Redesigning a minibinder for an SCP-2 sterol transfer family protein

The target is an SCP-2 sterol transfer family protein from an unclassified Pelotomaculum.

Target sequence: MHPVNCDTASRLVGRERDLSGFDLFRFQKPGKKQVLATHLEITESLTVFKDNYNNNLRLKVMNRDWDRVVVIKATDIESLHTLTLWDGEVSLKEGASENPDLTVISDSETLADIFYGDIAPTEPYNNGTLRIMGSEDDIIRLDFISLMIWGE

Starting binder sequence: MPMSKKEKKEIARKIRKIFLKAIKKLVKKYMKEVKKLLKKQPGYNPEASFLLAVALRKLEKLALKAPPGDRKVLQAILNAYIAVAKVKDAVDAQ

In silico complex, binder last:
């Protein structure tokens, strides 16, 4: 019965990162929900992702013809960024493009953690915290790109 | 004696053939077994889902080892990954 819960709706099954190291000091703080990322922290995490992509020859070669606009939306702080994939490179800008091919939607902490590579998107996607709007092929490819950047 | 441009090209072509064959063999192996499992149990099938996950991880590992400049190999791996992932999504939707 439980195998359905472990791998339902996600191709990201089994990709685990050590959250305990990142989150340990936050769990030691008294009684408040204290983990929000700022717009700047999301910008920094997306910059890390962009730089890792642009330094990865395999990704640049693989996706040279895959031109896409990806909007990143942090709902809790109303933060918007755009990653543009064009001719094998990623660029980052503030704000949303009007007609994106993909929209990645979550809370600010989850987005920063994902794009820094601190957590896998699997559990947030499975529990609905992370939503990705776009074609099935594009969503799977974006997942594969993440695996190639942060792979084991 | 440094390797000539021609010798480097010949080695790269051999490596390409090895990777393309490995991709085909991997997908054929796992899809054959998955089809058997789905025939036995057409609905809820965690064993088929598990094999598909294993195939996806093996395709990921191939991508991390693939020649960085060989677009044909890299796209073959990506295309196989997408195809297998779609099958897994369909199995998991049962």
């Amino acid at each position: 019965m439980h195998p359905v819960n472990c791998d339902t709706a996600s191709r990201l099954v089994g990709r685990e990162r050590d959250l305990s190291g990142f989150d340990l000091f936050r769990f030691q703080k008294p009684g408040k929900k204290q983990v929000l990322a700022t717009h700047l922290e999301i910008t920094e995490s997306l910059t890390v992702f962009k730089d890792n992509y642009n330094n990865n020859l395999r990704l640049k070669v693989m996706n040279r013809d895959w031109d896409r606009v990806v909007v990143i939306k942090a709902t809790d702080i109303e933060s918007l960024h755009t990653l543009t994939l064009w001719d094998g490179e990623v660029s980052l800008k503030e704000g949303a493009s009007e007609n994106p091919d993909l929209t990645v939607i979550s809370d600010s902490e989850t987005l920063a953690d994902i794009f820094y590579g601190d957590i896998a998107p699997t559990e947030p996607y499975n529990n609905g915290t992370l939503r990705i709007m776009g074609s099935e092929d594009d969503i799977i490819r974006l997942d594969f790109i993440s695996l190639m950047i942060w792979g084991e | 004696m440094p390797m000539s441009k021609k010798e480097k090209k010949e080695i790269a072509r051999k490596i390409r053939k090895i990777f393309l064959k490995a991709i085909k063999k991997l997908v054929k192996k796992y899809m054959k077994e998955v089809k058997k499992l789905l025939k036995k149990q057409p609905g809820y099938n965690p064993e088929a889902s598990f094999l598909l996950a294993v195939a996806l991880r093996k395709l990921e590992k191939l991508a991390l080892k693939a020649p960085p400049g060989d677009r044909k190999v890299l796209q073959a791996i990506l295309n196989a990954y997408i195809a297998v992932a779609k099958v897994k999504d369909a199995v998991d939707a049962q």

All structures and effects on binding described here are computed predictions, untested by experiment.

1. The first candidate is A66R+P68T, in the binder's loop between helices 2 and 3. A66 makes a backbone hydrogen bond to target R58, and P68 rests against target L57 and R58. Following these changes, predicted binding is far weaker, so the starting design remains the current lead. No reliable pose emerges, perhaps because the loop needs proline's rigidity or a small residue at 66.

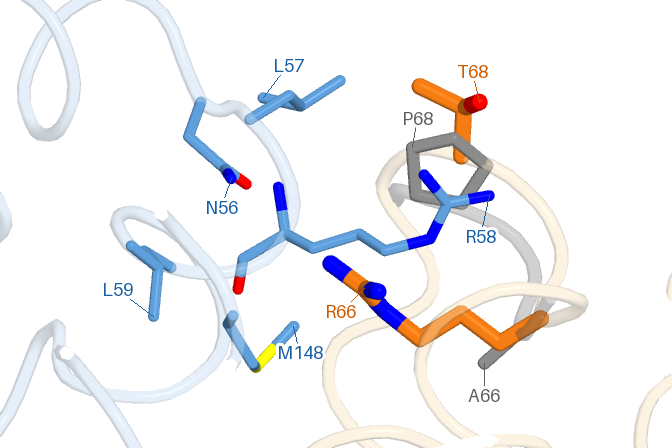
A66R+P68T overlaid on the lead's pose, with old side chains gray, new ones orange and target residues, including L57 and R58, blue. These views use one predicted model apiece and draw its polar contacts as dashes; a bond that most other predictions lack is treated as absent in the text.

2. L64R+K65R alters the end of helix 2, where the backbone of L64 hydrogen-bonds to target R58 and K65 only grazes it. The pair likely makes a much looser binder than the current lead. Its placement is uncertain, but extra positive charge beside a target arginine could be repulsive.

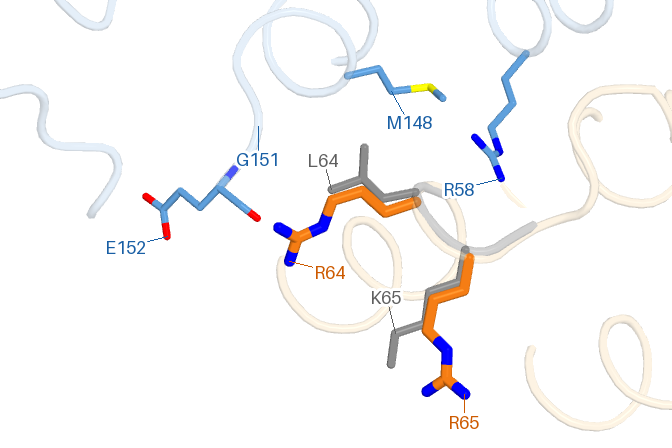
L64R+K65R overlaid on the lead's pose, near target R58 and M148.

3. L78P+A85D changes helix 3, where L78 nestles against target M62, R141 and F144, and A85 meets target R11 and I140. Placed in the current lead, the pair shifts predicted binding sharply for the worse, leaving no dependable pose. Proline may disrupt the helix, and aspartate would put a charge against the nonpolar I140.

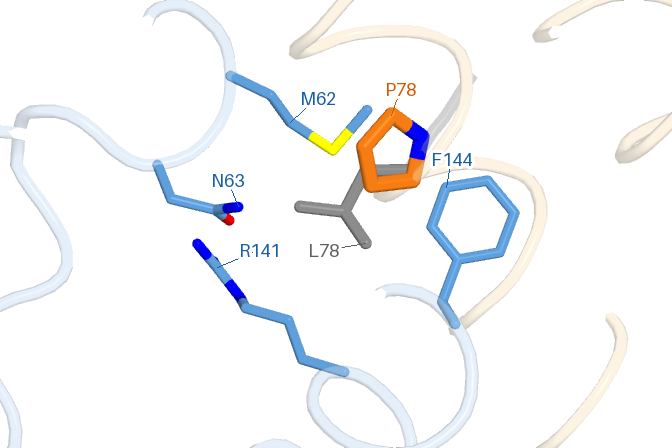
L78P overlaid on the lead's pose, near target M62, R141 and F144.

4. P68I+D92P replaces the loop proline that touches target L57 and R58, along with a helix 3 residue that has no lasting target contact. With both changes, the design is expected to bind far worse. I68 touches the same residues, so contacts do not explain the loss. Removing a loop proline or adding a helical one may unsettle the binder's shape.

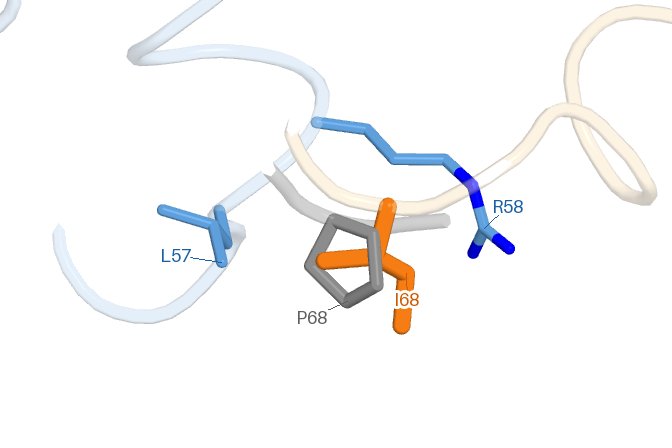
P68I beside target L57 and R58.

5. In R57S+L74I, helix 2's R57 has no steady partner on the target, while helix 3's L74 lies against target R58, V61 and M62. After these changes, modeled binding is much weaker, and the pose is unresolved. Isoleucine branches closer to the backbone than leucine and may fit this spot poorly, though R57S could also contribute.

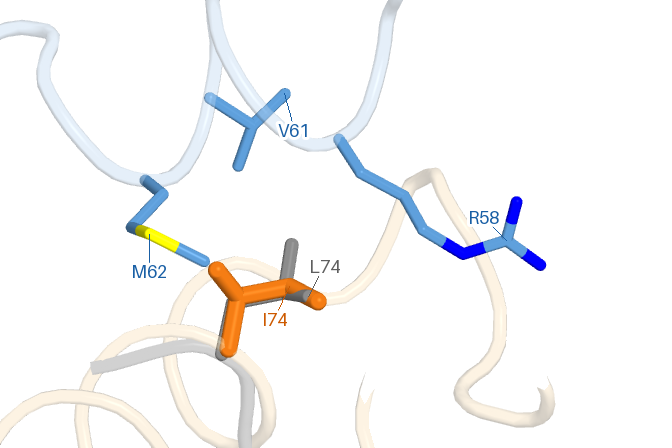
L74I overlaid on the lead's pose, near target R58, V61 and M62.

6. A66G+G69Q returns to the loop, where the A66 backbone bonds to target R58 and G69 brushes target L57 and V61. This candidate is likely a far looser binder than the current lead. G66 keeps the hydrogen bond and Q69 settles against L57, so the contacts offer no explanation. Moving a glycine may change the loop's preferred shape.

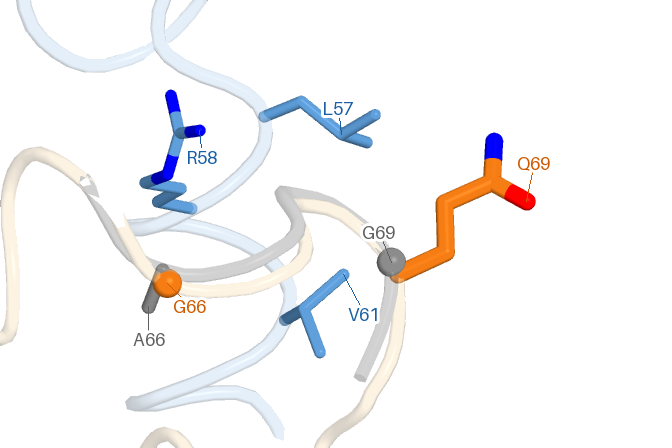
A66G+G69Q beside target L57, R58 and V61.

7. E60D+K86W changes helix 2's E60, which leans on target L147, and helix 3's K86, which touches target E136 and forms a salt bridge with target D137. In the current lead, the pair moves computed binding in a strongly unfavorable direction. No trustworthy pose results. Tryptophan cannot replace the salt bridge, and the shorter aspartate may reach L147 poorly.

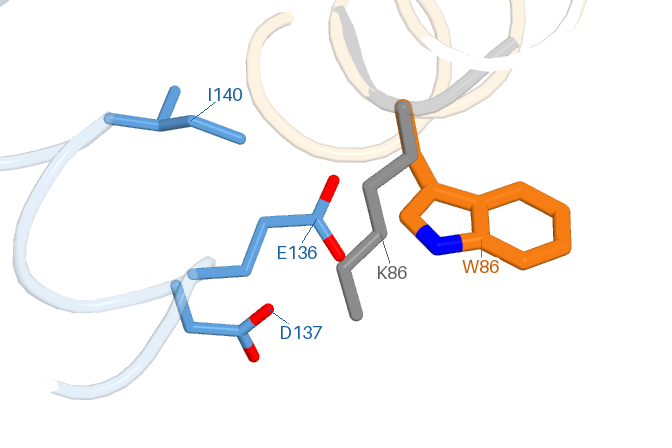
K86W overlaid on the lead's pose, near target E136, D137 and I140.

8. L64I+L78K swaps two leucines: L64, whose backbone bonds to target R58, and L78, seated against target M62, R141 and F144. If both are replaced, the design is predicted to bind much worse. It cannot be placed reliably, plausibly because lysine brings a charge into a largely greasy patch beside an arginine.

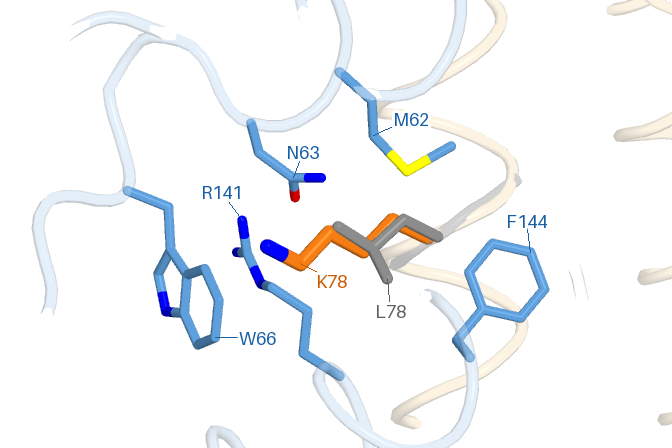
L78K overlaid on the lead's pose, near target M62, R141 and F144.

9. E60K+K86G revisits the residue on target L147 and the lysine paired with target D137. Following these changes, the binder is expected to hold the target far more weakly, with no clear pose. Glycine gives up the salt bridge and may loosen helix 3, although the charge reversal at 60 could share the blame.

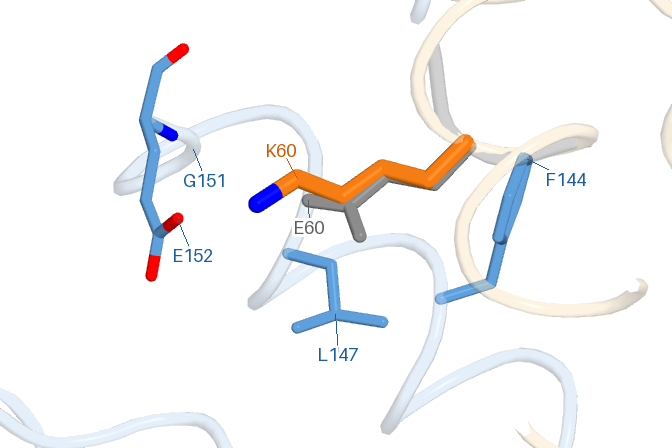
E60K overlaid on the lead's pose, near target F144, L147 and E152.

10. Y81V+D92Y lies in helix 3. Y81 covers target I140, F144 and L147 and hydrogen-bonds to target D143, while D92 has no steady contact. The pair likely makes a looser binder than the current lead. V81 reaches only F144, Y92 finds no partner, the pose shifts, and binder L78 loses F144. Valine is probably too small to stand in for the ring.

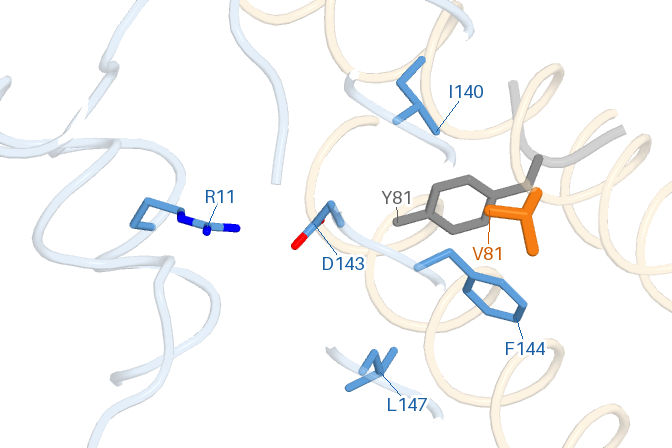
Y81V beside target I140, D143, F144 and L147.

11. L64Y+A85P changes L64, a backbone partner of target R58, and A85, which sits against target R11 and I140. Introduced into the current lead, the pair sets predicted binding back a long way. The pose is uncertain. Proline may distort helix 3, and tyrosine may crowd the end of helix 2.

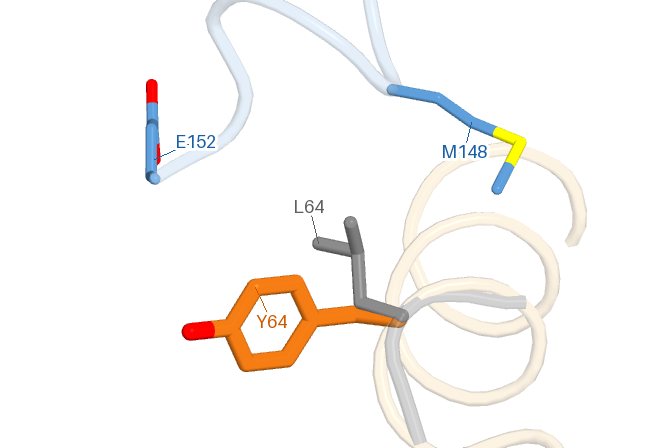
L64Y overlaid on the lead's pose, near target M148 and E152.

12. L56Y+A66G combines a helix 2 position that skims target R11 with the loop alanine bonded to target R58. With these changes, the design is predicted to bind far worse, and no convincing pose appears. Both candidates containing A66G fare badly, suggesting a cost to loop flexibility, but neither tests it alone.

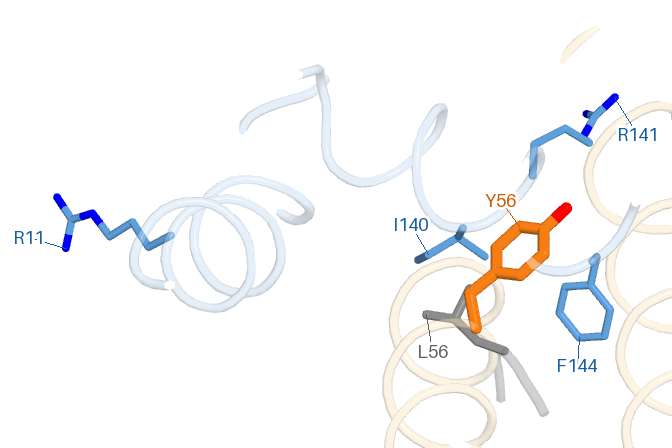
L56Y with target R11, I140, R141 and F144.

13. L74I+L78F changes both leucines touching target M62. L74 also meets target R58 and V61, and L78 meets target R141 and F144. Following the swap, computed binding is much weaker, with no settled pose. Both replacements are hydrophobic, so shape probably matters here as well as greasiness.

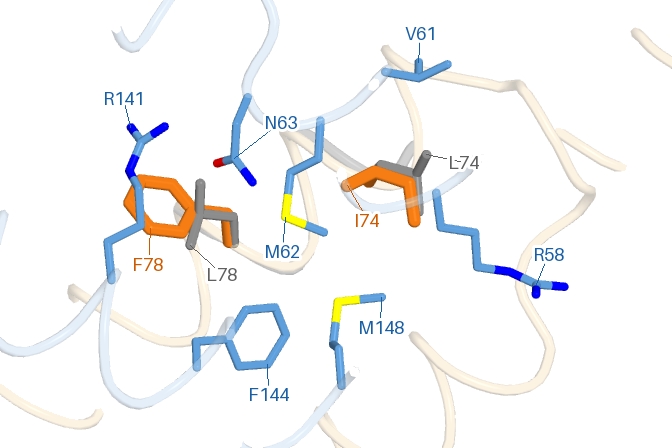
L74I+L78F overlaid on the lead's pose, near target V61, M62 and F144.

14. E60V+K88N replaces the glutamate on target L147 and a helix 3 lysine that just reaches target S10. The pair likely makes a tighter binder, and it becomes the current lead. The pose shifts, V60 contacts both target F144 and L147, and N88 has no steady partner. A nonpolar side chain plausibly suits this hydrophobic surface better than glutamate, though valine's effect is not isolated.

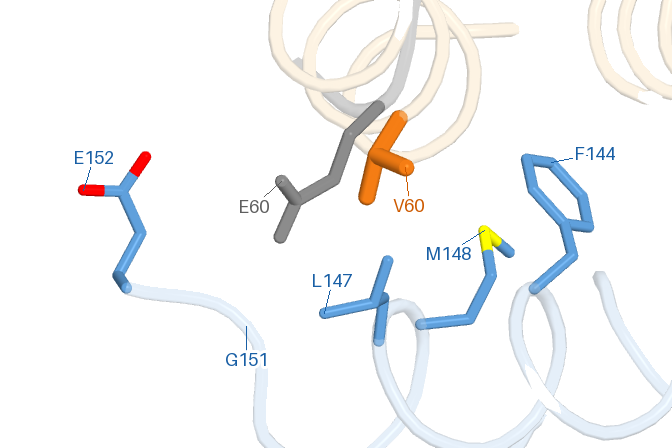
E60V beside target F144, L147 and M148.

15. R57K+N88K changes R57, which now forms a salt bridge with target E152, and restores lysine at 88, where asparagine makes no lasting contact. Placed in the current lead, the pair shifts predicted binding favorably, and both changes are carried forward. Neither lysine touches the target consistently and the salt bridge is gone, so the contacts leave this gain unexplained.

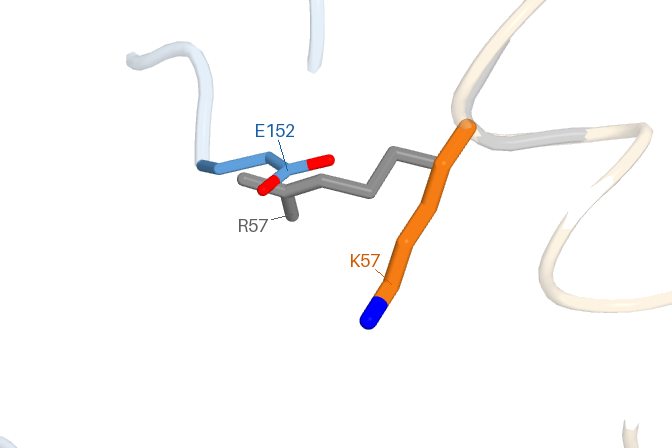
R57K near target E152, with the previous binder overlaid on the new pose.

16. K61T+R71M alters helix 2's K61, which grazes target E152, and helix 3's R71, which lies against target V61 and D65 and forms a salt bridge with the latter. If these changes are made, the design is expected to bind worse, so the current lead stands. T61 has no steady contact, and M71 keeps only V61. Losing the charge pair is a plausible cause.

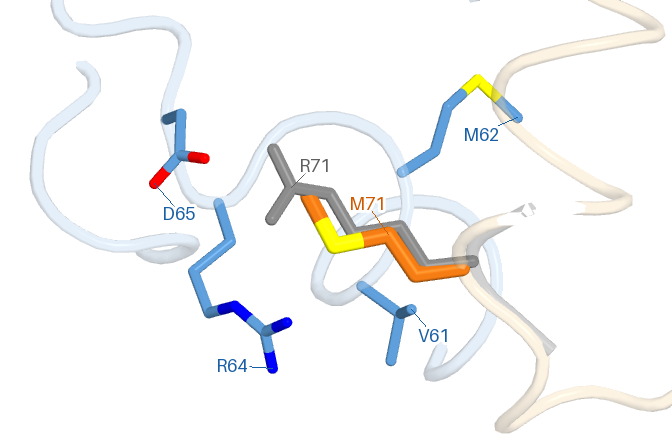
R71M beside target V61, R64 and D65.

17. V60Y+R71E changes the valine on target F144 and L147 and the arginine on target V61 and D65. Following these changes, predicted binding is stronger, and this candidate becomes the current lead. Y60 keeps valine's contacts and adds target M148 and E152. E71 still touches V61 and forms a salt bridge with target R64, despite sitting near the like-charged D65. Elsewhere, binder I82 gains contact with target D137, while binder Q75 and Y81 lose their hydrogen bonds to the target's M62 backbone and D143, respectively. The broader ring and the new charge pair may both help, but their effects cannot be separated.

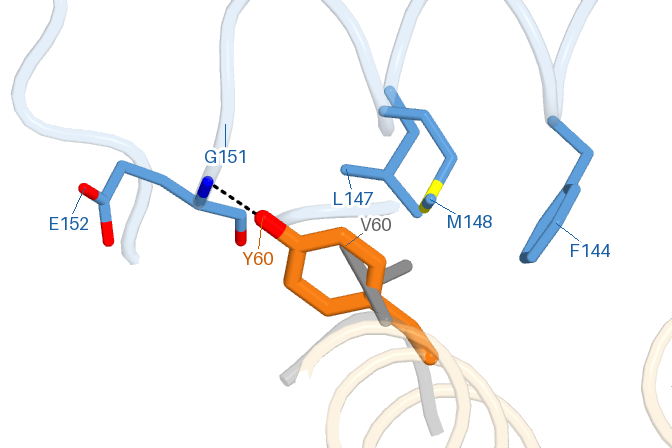
V60Y beside target F144, L147, M148 and E152.

The best design overall is candidate 17, which carries R57K+E60Y+R71E relative to the starting binder. It is predicted to bind far better than the start, with a confidently modeled interface.

Final sequence: MPMSKKEKKEIARKIRKIFLKAIKKLVKKYMKEVKKLLKKQPGYNPEASFLLAVALKKLYKLALKAPPGDEKVLQAILNAYIAVAKVKDAVDAQ

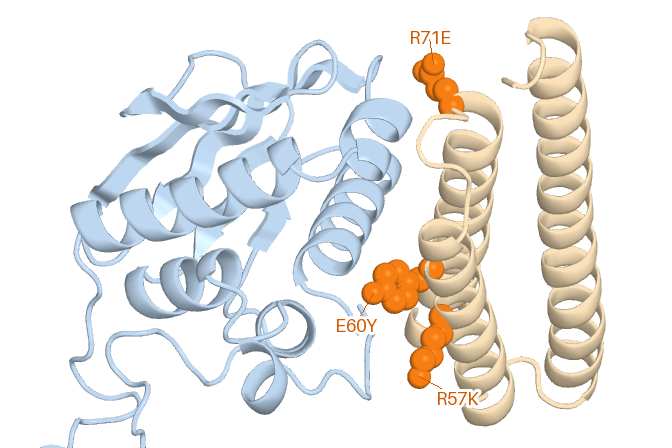
The final complex, with the target pale blue, the binder pale orange and side chains that differ from the start as orange spheres.

For this target, the predictions favor a closely fitted hydrophobic center. That means binder leucines at 74 and 78 around target M62, a large ring at 81 over target I140 and F144, and an uncharged residue at 60, with tyrosine in the best design, on target F144 and L147. They also favor keeping binder A63, L64 and A66, whose backbones hold target R58, along with the nearby P68.

Around that center, the favored designs have a small alanine at 85, a lysine at 86 facing target D137, and a charged residue at 71 that can pair with either target R64 or D65. The predictions argue against prolines in helix 3, glycine at 66, reshaping the central leucines, putting a charge at 78 and shrinking 81. Because every candidate changes two residues at once, each single-position preference remains an inference.